The starting design was an antibody Fv modelled against phosphoribosyl-ATP pyrophosphatase from Bacillus cereus, where it lay across several helices and an adjoining loop. Binding was never measured, and all structures and effects described here came from computational prediction.

Target sequence: MENTFKLLFETIEERKRNPLPESYTNYLFSKGEDKILKKIGEECTEVIIASKNNDKEELVKEMVDVLYHCFVLLAEKNIPLEDIMEEVTERNGKLSRVGDRREIDTL

Starting design: VH: QVQLVQSGAEVKKPGASVKVSCKAFGYTEKYLAYHWVRQAPGQGLEWVGWILPDDGDTNYAQKFQGRVTMTRDTSISTAYMELSRLRSDDTAVYYCARGDNYWLTPFYLKYWGQGTMVTVSS VL: DIQMTQSPSSVSASVGDRVTIACRASQSIKNSLNWYQQRPGKAPQLLIYAASKLQSGVPSRFSGSGSGTDFTLTINSLQPEDFATYYCQQKSMDTATFGGGTKLEIK

This is the structural model for those sequences.
């Protein structure tokens, strides 16, 4: 899982550095931040619809589209994926400490 | 299996309009454009434009600006090209074409429809 | 607009010959160039993308080279099925343009 998303992000960054002009990713970079932001909102709406329809296959597809466009935004703004991973790790550390206390209390 | 199937041949008079359809089977990726390319008898390939199914964004070759309209219906995986104010030199085979990949690879035209002959004669 | 100049417009050759077809862009397109083969009465078929990458199922006797403005398609050891018209195509973010074509005829 981590390797798959890391590879996706690295490829998005590579498209920014070495454009493939006909790729959809480069189309997004050429349109700029406002287009990328609009796509994030639209795909989030599709996630809501798919969830309310109980359509697992569509929900997975729309969720991937949200994540992809979020990664494009990070690359557009020169935010490394590592910054996101560090934030997740910090929060997991806090949650793990809470979880450890609960297990001790139940002994 | 990926396949593009186009509407049948059309015979039109000068001044009329024609609308050609292109239905995609095998995948429905909304981030891959439908390209339209025409070829007059005995002539080379001429790019007409593209439409992106995701948001309906279009880009037309300068020669066709004002005469071509591309639309799509994502619910049936179909793109359309309409050419108006037809004249005899619009007689050609009209192809639709698409790539086969996702966000990160170039759009190359791997899959081509069978072509639609449009004949403009008085 | 980027103009694509393809040469020669036609070439006569024999089975077993080596043939080279040239394509020149009016400005740099890096490696954003595709080659197509069209047999009479058929839709074009992709041969080469990204200047030099062979499409799946295309015989290894076909090769592409070049970058920037000058590109070539080479056919080594010409076969009877290779007599066709060949087109280069550039793609940018917003446009695509074909070369004028090169008709390869049997000598």
């Amino acid at each position: 899982m981590e390797n798959t998303f890391k590879l996706l992000f690295e490829t998005i960054e590579e498209r920014k550095r070495n454009p493939l002009p006909e790729s959809y990713t480069n189309y997004l970079f050429s349109k700029g931040e406002d287009k990328i932001l609009k796509k994030i909102g639209e795909e989030c709406t599709e996630v809501i619809i798919a969830s309310k329809n109980n359509d697992k296959e569509e929900l997975v597809k729309e969720m991937v589209d949200v994540l992809y466009h979020c990664f494009v935004l990070l690359a557009e703004k020169n935010i490394p994926l590592e910054d996101i991973m560090e934030e997740v790790t910090e929060r997991n550390g806090k949650l793990s400490r809470v979880g450890d206390r609960r297990e001790i209390d139940t002994l | 299996q990926v396949q593009l199937v186009q509407s049948g041949a059309e015979v039109k008079k000068p001044g009329a309009s024609v609308k050609v359809s292109c239905k995609a089977f095998g995948y429905t990726e909304k981030y891959l454009a439908y390209h339209w390319v025409r070829q007059a008898p005995g002539q080379g390939l001429e790019w007409v434009g593209w439409i992106l199914p995701d948001d309906g964004d279009t880009n037309y070759a300068q020669k066709f600006q004002g005469r071509v309209t591309m639309t799509r219906d994502t619910s049936i995986s179909t793109a359309y090209m309409e050419l108006s104010r037809l004249r005899s030199d619009d007689t050609a085979v009209y192809y639709c074409a698409r790539g086969d990949n996702y966000w990160l690879t170039p759009f190359y035209l791997k899959y081509w429809g069978q072509g639609t002959m449009v004949t403009v004669s008085s | 607009d980027i103009q694509m100049t393809q040469s020669p417009s036609s070439v006569s050759a024999s089975v077993g010959d080596r043939v080279t077809i040239a394509c020149r862009a009016s400005q740099s397109i890096k490696n954003s160039l595709n080659w197509y083969q069209q047999r009479p009465g058929k839709a074009p078929q992709l041969l080469i993308y990204a200047a030099s990458k062979l499409q799946s199922g295309v015989p290894s006797r076909f090769s592409g080279s070049g970058s920037g403005t000058d590109f070539t398609l080479t056919i080594n050891s010409l076969q009877p099925e290779d007599f066709a018209t060949y087109y280069c195509q550039q793609k940018s973010m917003d446009t695509a343009t074909f070369g004028g074509g090169t008709k390869l005829e049997i000598k």

Residues were numbered sequentially along each chain, without an antibody numbering scheme. In CDR-H3, heavy-chain Trp103 rested against target Leu8, Val64 and Tyr68 and formed backbone hydrogen bonds with Tyr24 and Thr25. Heavy-chain Lys30 paired with target Glu43 and Glu62, while heavy-chain Asp54, Asp55 and Asp57 paired with target Lys39, Lys35 and Lys31, respectively. The light chain met the target loop at Pro21 and Glu22.

## Round 1

The heavy-chain variant Tyr31Met + Trp103Tyr + Phe107Thr had lower predicted affinity than the starting design and was set aside. Heavy-chain Tyr31 had hydrogen-bonded to target Glu43 and Asp65, and heavy-chain Phe107 had lain against target Glu22. Shrinking three aromatic side chains at once may have loosened the fit, but the variant could not be placed reliably, so its contacts were unknown.

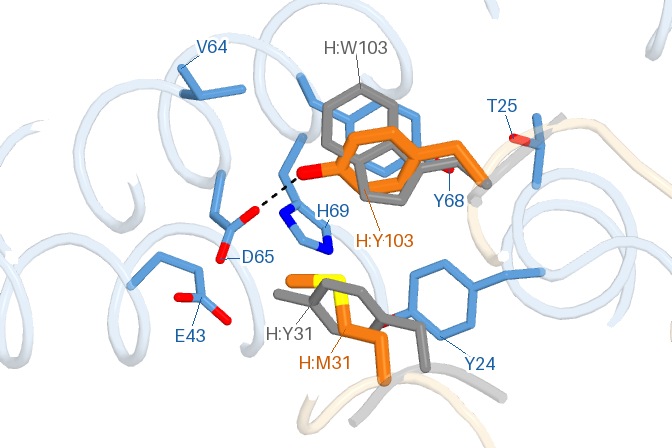
Heavy-chain Trp103Tyr and Tyr31Met are shown with old side chains in gray, new ones in orange, and target residues including Tyr24, Asp65 and Tyr68 in blue. Each close-up shows one of several predicted models, with close polar atoms joined by dashes; the text goes by what most predictions agree on, which may be fewer bonds.

## Round 2

Heavy-chain Tyr31Lys + Trp103Val + Phe107Tyr appeared to impair modelled binding, and the starting design was retained. No dependable pose emerged. A small, branched valine would probably cover little of the surface that tryptophan had occupied across target Leu8, Val64 and Tyr68, although the other two mutations could also have contributed.

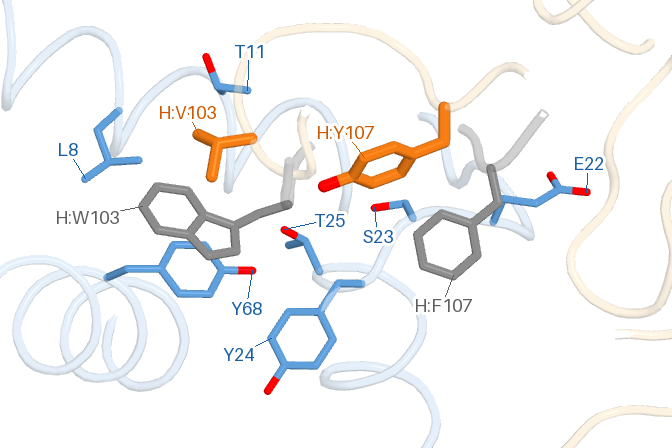
Heavy-chain Trp103Val and Phe107Tyr are shown with target Leu8, Glu22, Tyr24 and Tyr68.

## Round 3

For heavy-chain Asp54Gln + Trp103Val with light-chain Asn31Met, the prediction was weakened binding relative to the starting design, which stayed in place. Glutamine removed the charge that had paired with target Lys39, though that charge had also sat near the acidic Glu43. Light-chain Asn31 had made no consistent contact. The new pose was uncertain, and loss of the tryptophan was again a plausible cause.

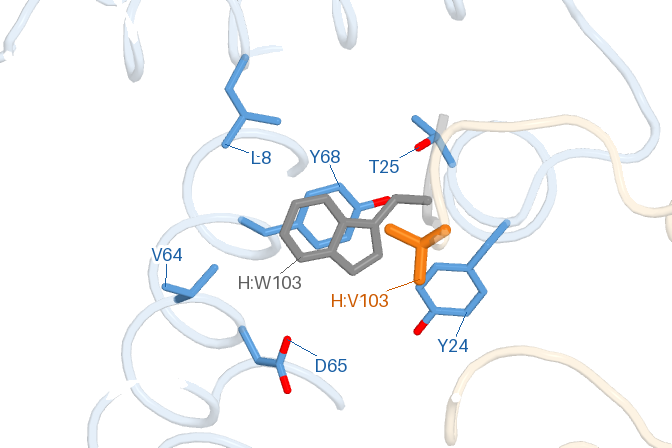
Heavy-chain Trp103Val is shown among target Leu8, Tyr24, Val64 and Tyr68.

## Round 4

Asp55Glu + Trp103Leu + Phe107Lys in the heavy chain was expected to lower affinity and was not kept. Glutamate lengthened the side chain that had paired with target Lys35, lysine replaced the ring beside target Glu22, and leucine offered hydrophobicity without tryptophan's broad, flat face. Shape may therefore have mattered, but there was no trustworthy structure against which to check this.

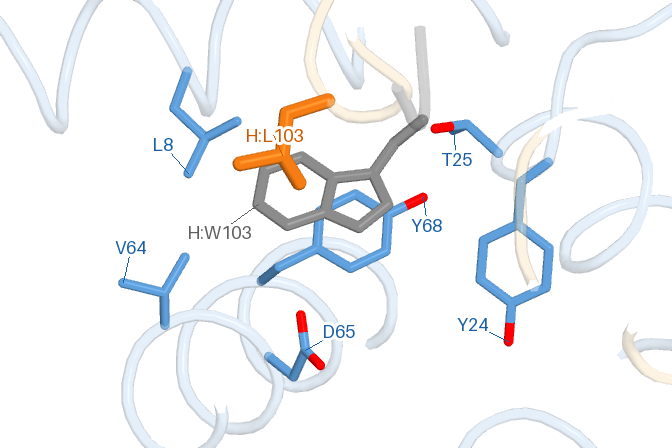
Heavy-chain Trp103Leu is shown with target Leu8, Tyr24, Val64 and Tyr68.

## Round 5

The variant combining heavy-chain Glu29Pro + Tyr31Phe with light-chain Lys91Asn had higher predicted affinity than the starting design and became the best design so far. Without a hydroxyl, heavy-chain Phe31 gave up the hydrogen bonds to target Glu43 and Asp65, yet its ring lay against both, as well as Tyr24 and His69. Heavy-chain position 29 had no steady contact before or after, though proline may have stiffened its loop.

Light-chain Asn91 only grazed target Glu22, against which the lysine had rested. Meanwhile, heavy-chain Phe107 gained a backbone hydrogen bond with that glutamate, and heavy-chain Pro106 lost contact with target Leu20. The improvement could not be assigned to any one mutation.

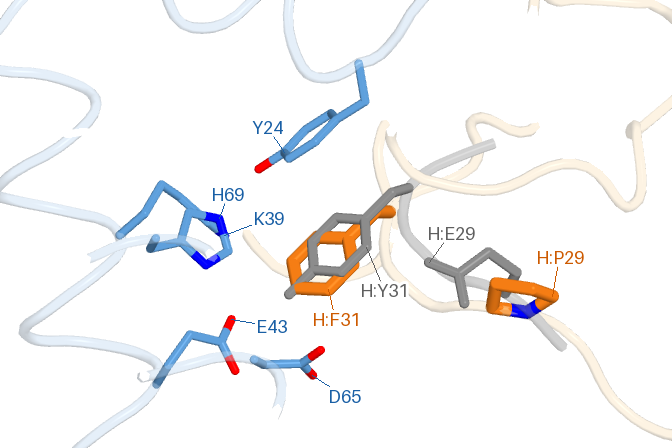
Heavy-chain Tyr31Phe and Glu29Pro are shown with target Tyr24, Glu43, Asp65 and His69.

## Round 6

Heavy-chain Tyr102Ser with light-chain Lys30Gly + Met93Leu appeared to impair computed binding, so the round 5 design was kept. Serine lost the hydrogen bond that heavy-chain Tyr102 had made to target Asp65, and heavy-chain Phe31 parted from target Asp65 and His69. Heavy-chain Lys30 exchanged its salt bridge to target Glu43 for one to Glu46.

Light-chain position 30 stayed marginal, whereas light-chain Leu93 engaged target Glu22, Asn26 and Tyr27 more fully than methionine had. The losses around target Asp65 may have outweighed that gain.

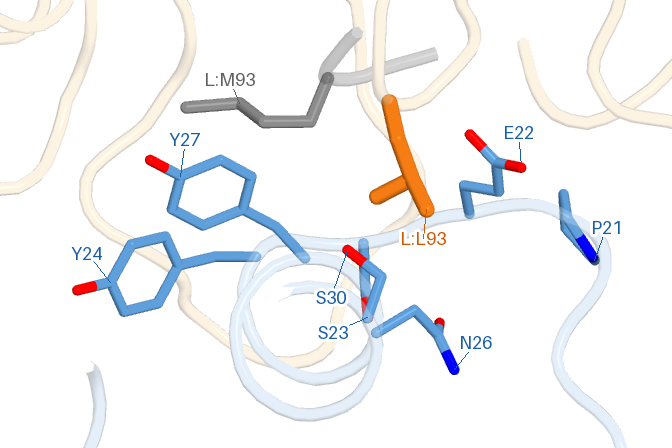
Light-chain Met93Leu is shown beside target Pro21, Glu22, Asn26 and Tyr27.

## Round 7

For heavy-chain Pro53Leu + Leu104Asp + Pro106Ala, the prediction was improved binding relative to the best design so far, and all three mutations were carried forward. Heavy-chain Leu104 had leaned on target Thr11, Arg15 and Thr25. Aspartate instead formed a salt bridge with Arg15 and touched Leu20, providing a charged partner that plausibly suited the arginine better.

Heavy-chain Ala106 settled against target Tyr24, where proline had only brushed Glu22, while heavy-chain position 53 remained without steady contact. Heavy-chain Trp103 lost its hydrogen bonds to target Thr25, but heavy-chain Phe107 reached target Tyr27, and both heavy-chain Tyr108 and light-chain Asn34 engaged target Glu22. Together these changes suggested a reseating of CDR-H3, without singling out a cause.

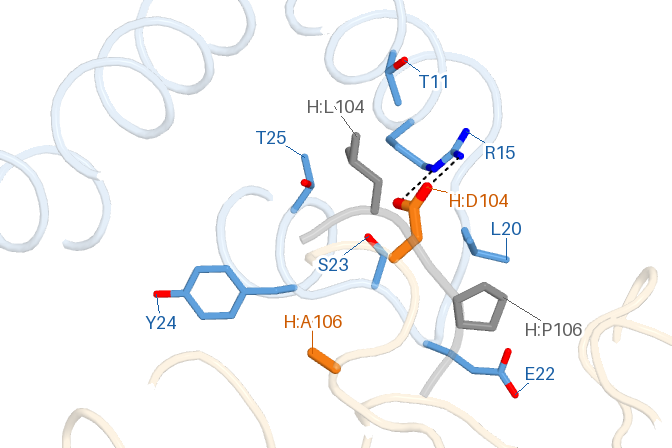
Heavy-chain Leu104Asp and Pro106Ala are shown with target Arg15, Leu20, Glu22 and Tyr24.

## Round 8

Phe31Arg + Asp55Ile + Trp103Asn in the heavy chain was expected to lower affinity sharply and was discarded. Isoleucine could not sustain the salt bridge to target Lys35, arginine replaced the ring beside target Tyr24, and a small polar amide replaced the tryptophan on a largely hydrophobic patch. Any of these could have been costly, and the resulting pose was too uncertain to distinguish them.

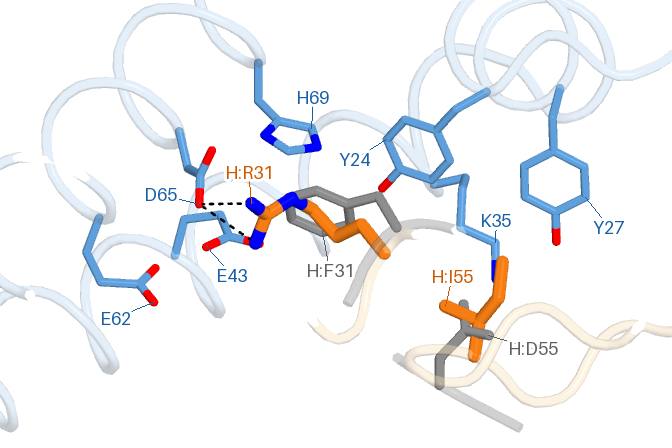
Heavy-chain Phe31Arg and Asp55Ile are shown with target Tyr24, Lys35, Glu43 and Asp65.

## Round 9

The heavy-chain variant Leu109Met had predicted affinity similar to that of the round 7 design and was not adopted. Neither side chain consistently touched the target. Elsewhere, heavy-chain Asp104 traded contact with target Leu20 for a hydrogen bond to Ser23, heavy-chain Phe107 met target Tyr24, and light-chain Met93 released target Pro21, with no evident net effect.

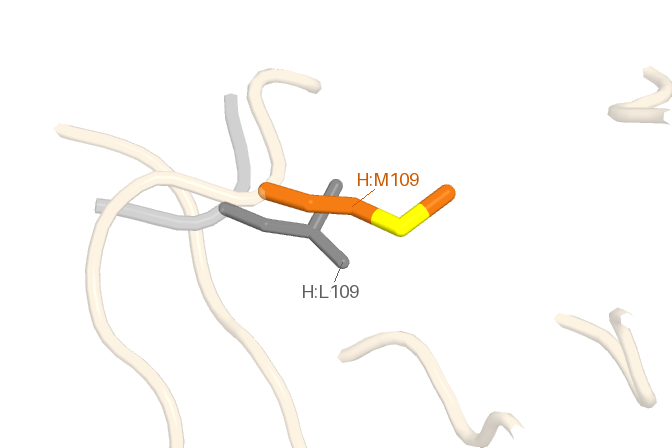
Heavy-chain Leu109Met is shown with no target residue near enough to be drawn.

## Round 10

Heavy-chain Ala106Leu + Tyr108Lys with light-chain Met93Tyr appeared to impair modelled binding severely, leaving the round 7 design in place. Heavy-chain Ala106 had fitted against target Tyr24, heavy-chain Tyr108 against target Glu22, and light-chain Met93 against target Pro21, Asn26 and Tyr27. The bulkier leucine and tyrosine may have crowded this region, but no reliable pose was obtained, and the lysine's own effect remained unknown.

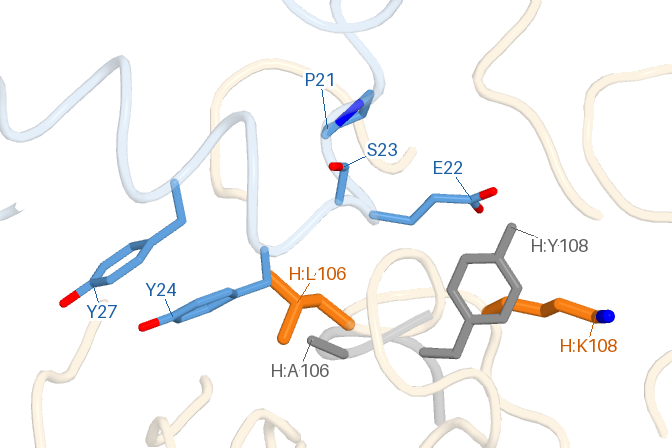
Heavy-chain Ala106Leu and Tyr108Lys are shown with target Pro21, Glu22, Tyr24 and Tyr27.

## Round 11

For heavy-chain Leu52Ile + Trp103Arg with light-chain Ser92Asp, the prediction was greatly weakened binding, and none was retained. Heavy-chain Leu52 had contacted target Tyr27, and light-chain Ser92 had contacted target Pro21. Arginine, although large, carried a charge probably ill suited to target Leu8 and Val64. Like every earlier variant lacking the tryptophan, this one could not be positioned with confidence.

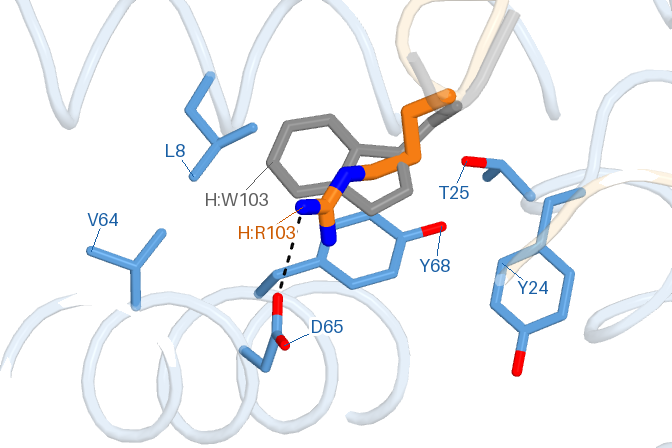
Heavy-chain Trp103Arg is shown among target Leu8, Val64, Asp65 and Tyr68.

## Round 12

Tyr108Arg in the heavy chain was expected to raise affinity substantially, giving a new best design so far. Arginine preserved the tyrosine's packing against target Glu22 and added a salt bridge to it. Because this mutation was made alone, the gain belonged to it, most likely through pairing of the guanidinium group with the carboxylate. Heavy-chain Asp104 also gained a hydrogen bond to target Ser23, while heavy-chain Phe31 lost contact with target Asp65 and His69.

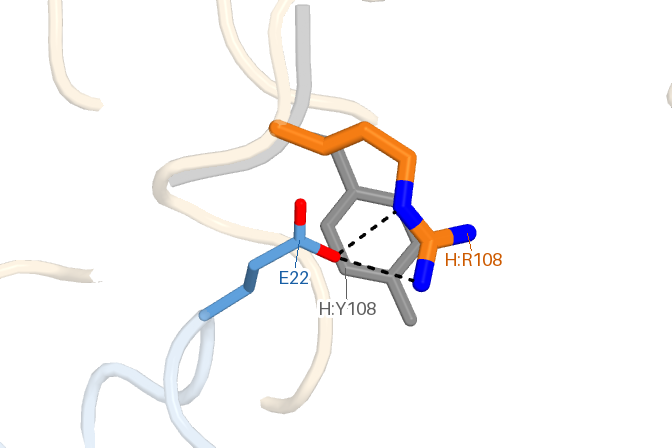
Heavy-chain Tyr108Arg is shown beside target Glu22.

## Round 13

The light-chain variant Ser32Asn had lower predicted affinity than the best design so far and was dropped. Both side chains lay against target Pro21, and heavy-chain Phe31 even gained contacts with target Lys39, Glu43 and Asp65. The contacts did not explain the decline.

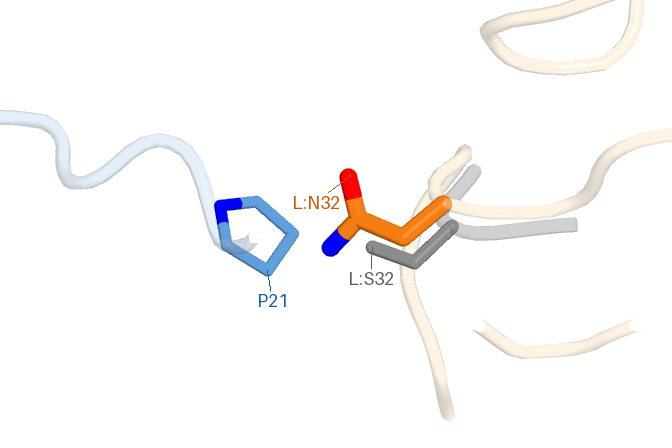
Light-chain Ser32Asn is shown beside target Pro21.

## Round 14

Light-chain Asn91Lys appeared to have essentially no effect on computed binding, so asparagine was kept. Restoring the original lysine replaced a hydrogen bond to target Glu22 with packing, but produced no salt bridge. Light-chain Ser92 and Met93 lost interactions with target Pro21 as heavy-chain Phe31 recovered contacts on the target helices. A positive charge near target Glu22 was evidently not sufficient in itself.

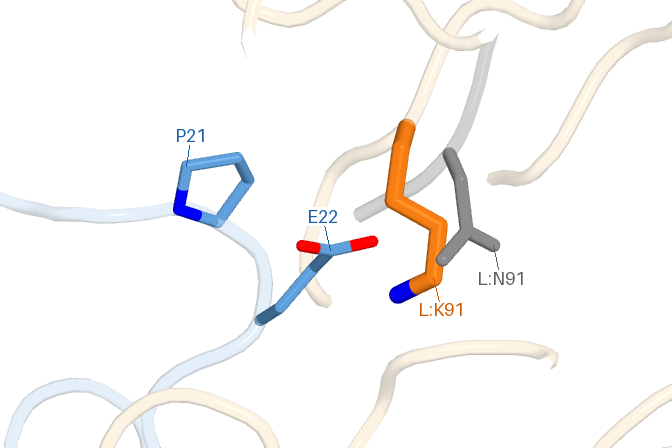
Light-chain Asn91Lys is shown with target Pro21 and Glu22.

## Round 15

For heavy-chain Leu52Val with light-chain Asn34Arg + Asn91Lys, predicted binding was about unchanged, and the mutations were not adopted. Valine maintained contact with target Tyr27. Light-chain Arg34 replaced a hydrogen bond to target Glu22 with a salt bridge, and light-chain Lys91 hydrogen-bonded to the backbone of target Pro21. With that glutamate already paired to heavy-chain Arg108, another partner may have added little, or been offset by packing lost at target Leu20, Pro21 and Ser23.

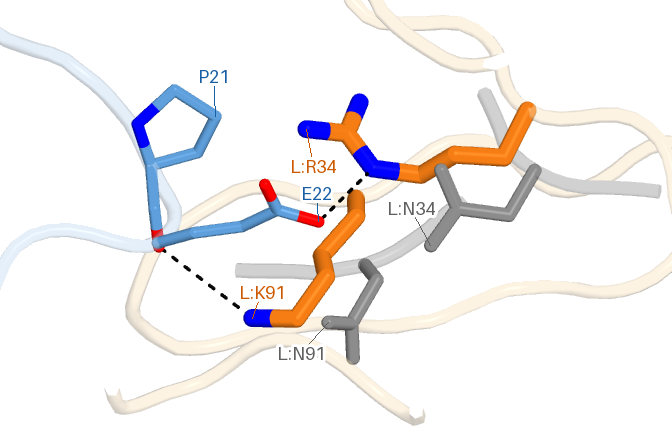
Light-chain Asn91Lys and Asn34Arg are shown with target Pro21 and Glu22.

## The resulting design

The best design overall was that of round 12, which had a confidently modelled interface and was predicted to bind far better than the start. It carried heavy-chain Glu29Pro + Tyr31Phe + Pro53Leu + Leu104Asp + Pro106Ala + Tyr108Arg and light-chain Lys91Asn.

Final design: VH: QVQLVQSGAEVKKPGASVKVSCKAFGYTPKFLAYHWVRQAPGQGLEWVGWILLDDGDTNYAQKFQGRVTMTRDTSISTAYMELSRLRSDDTAVYYCARGDNYWDTAFRLKYWGQGTMVTVSS VL: DIQMTQSPSSVSASVGDRVTIACRASQSIKNSLNWYQQRPGKAPQLLIYAASKLQSGVPSRFSGSGSGTDFTLTINSLQPEDFATYYCQQNSMDTATFGGGTKLEIK

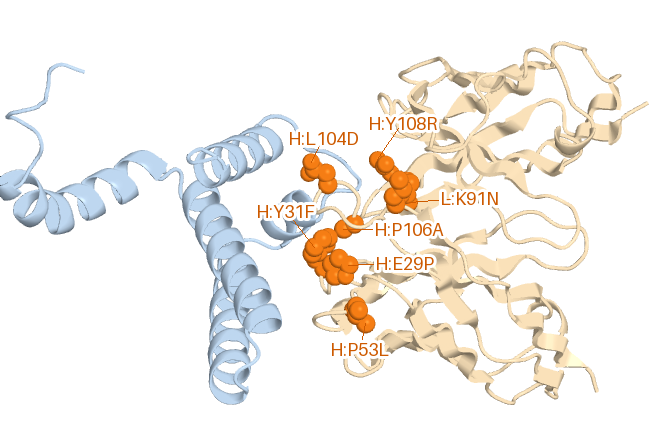
The whole final complex is shown with the target in pale blue, the binder in pale orange, and side chains that differ from the start as orange spheres.

The predictions favored a CDR-H3 that combined hydrophobic packing with well-placed charges. The clearest evidence supported heavy-chain Arg108 opposite target Glu22. Heavy-chain Trp103 seemed to anchor the loop on target Leu8, Val64 and Tyr68, although it was never mutated alone. Also favored, as parts of combined changes, were an acid at heavy-chain position 104 facing target Arg15, and a small residue at heavy-chain 106 and a phenyl ring at heavy-chain 31, both against target Tyr24.

Around this core, the preferred design retained heavy-chain Lys30 against the target glutamates, the CDR-H2 aspartates against the target lysines, and hydrophobic cover for target Tyr27. Light-chain Ser32, Ser92 and Met93 met target Pro21, while light-chain Asn34 and Asn91 hydrogen-bonded to target Glu22. The predictions argued against replacing heavy-chain Trp103, against asparagine at light-chain 32 and, more tentatively, against added bulk at heavy-chain 106 or light-chain 93. Once target Glu22 had its arginine partner, further positive charge nearby brought no predicted benefit.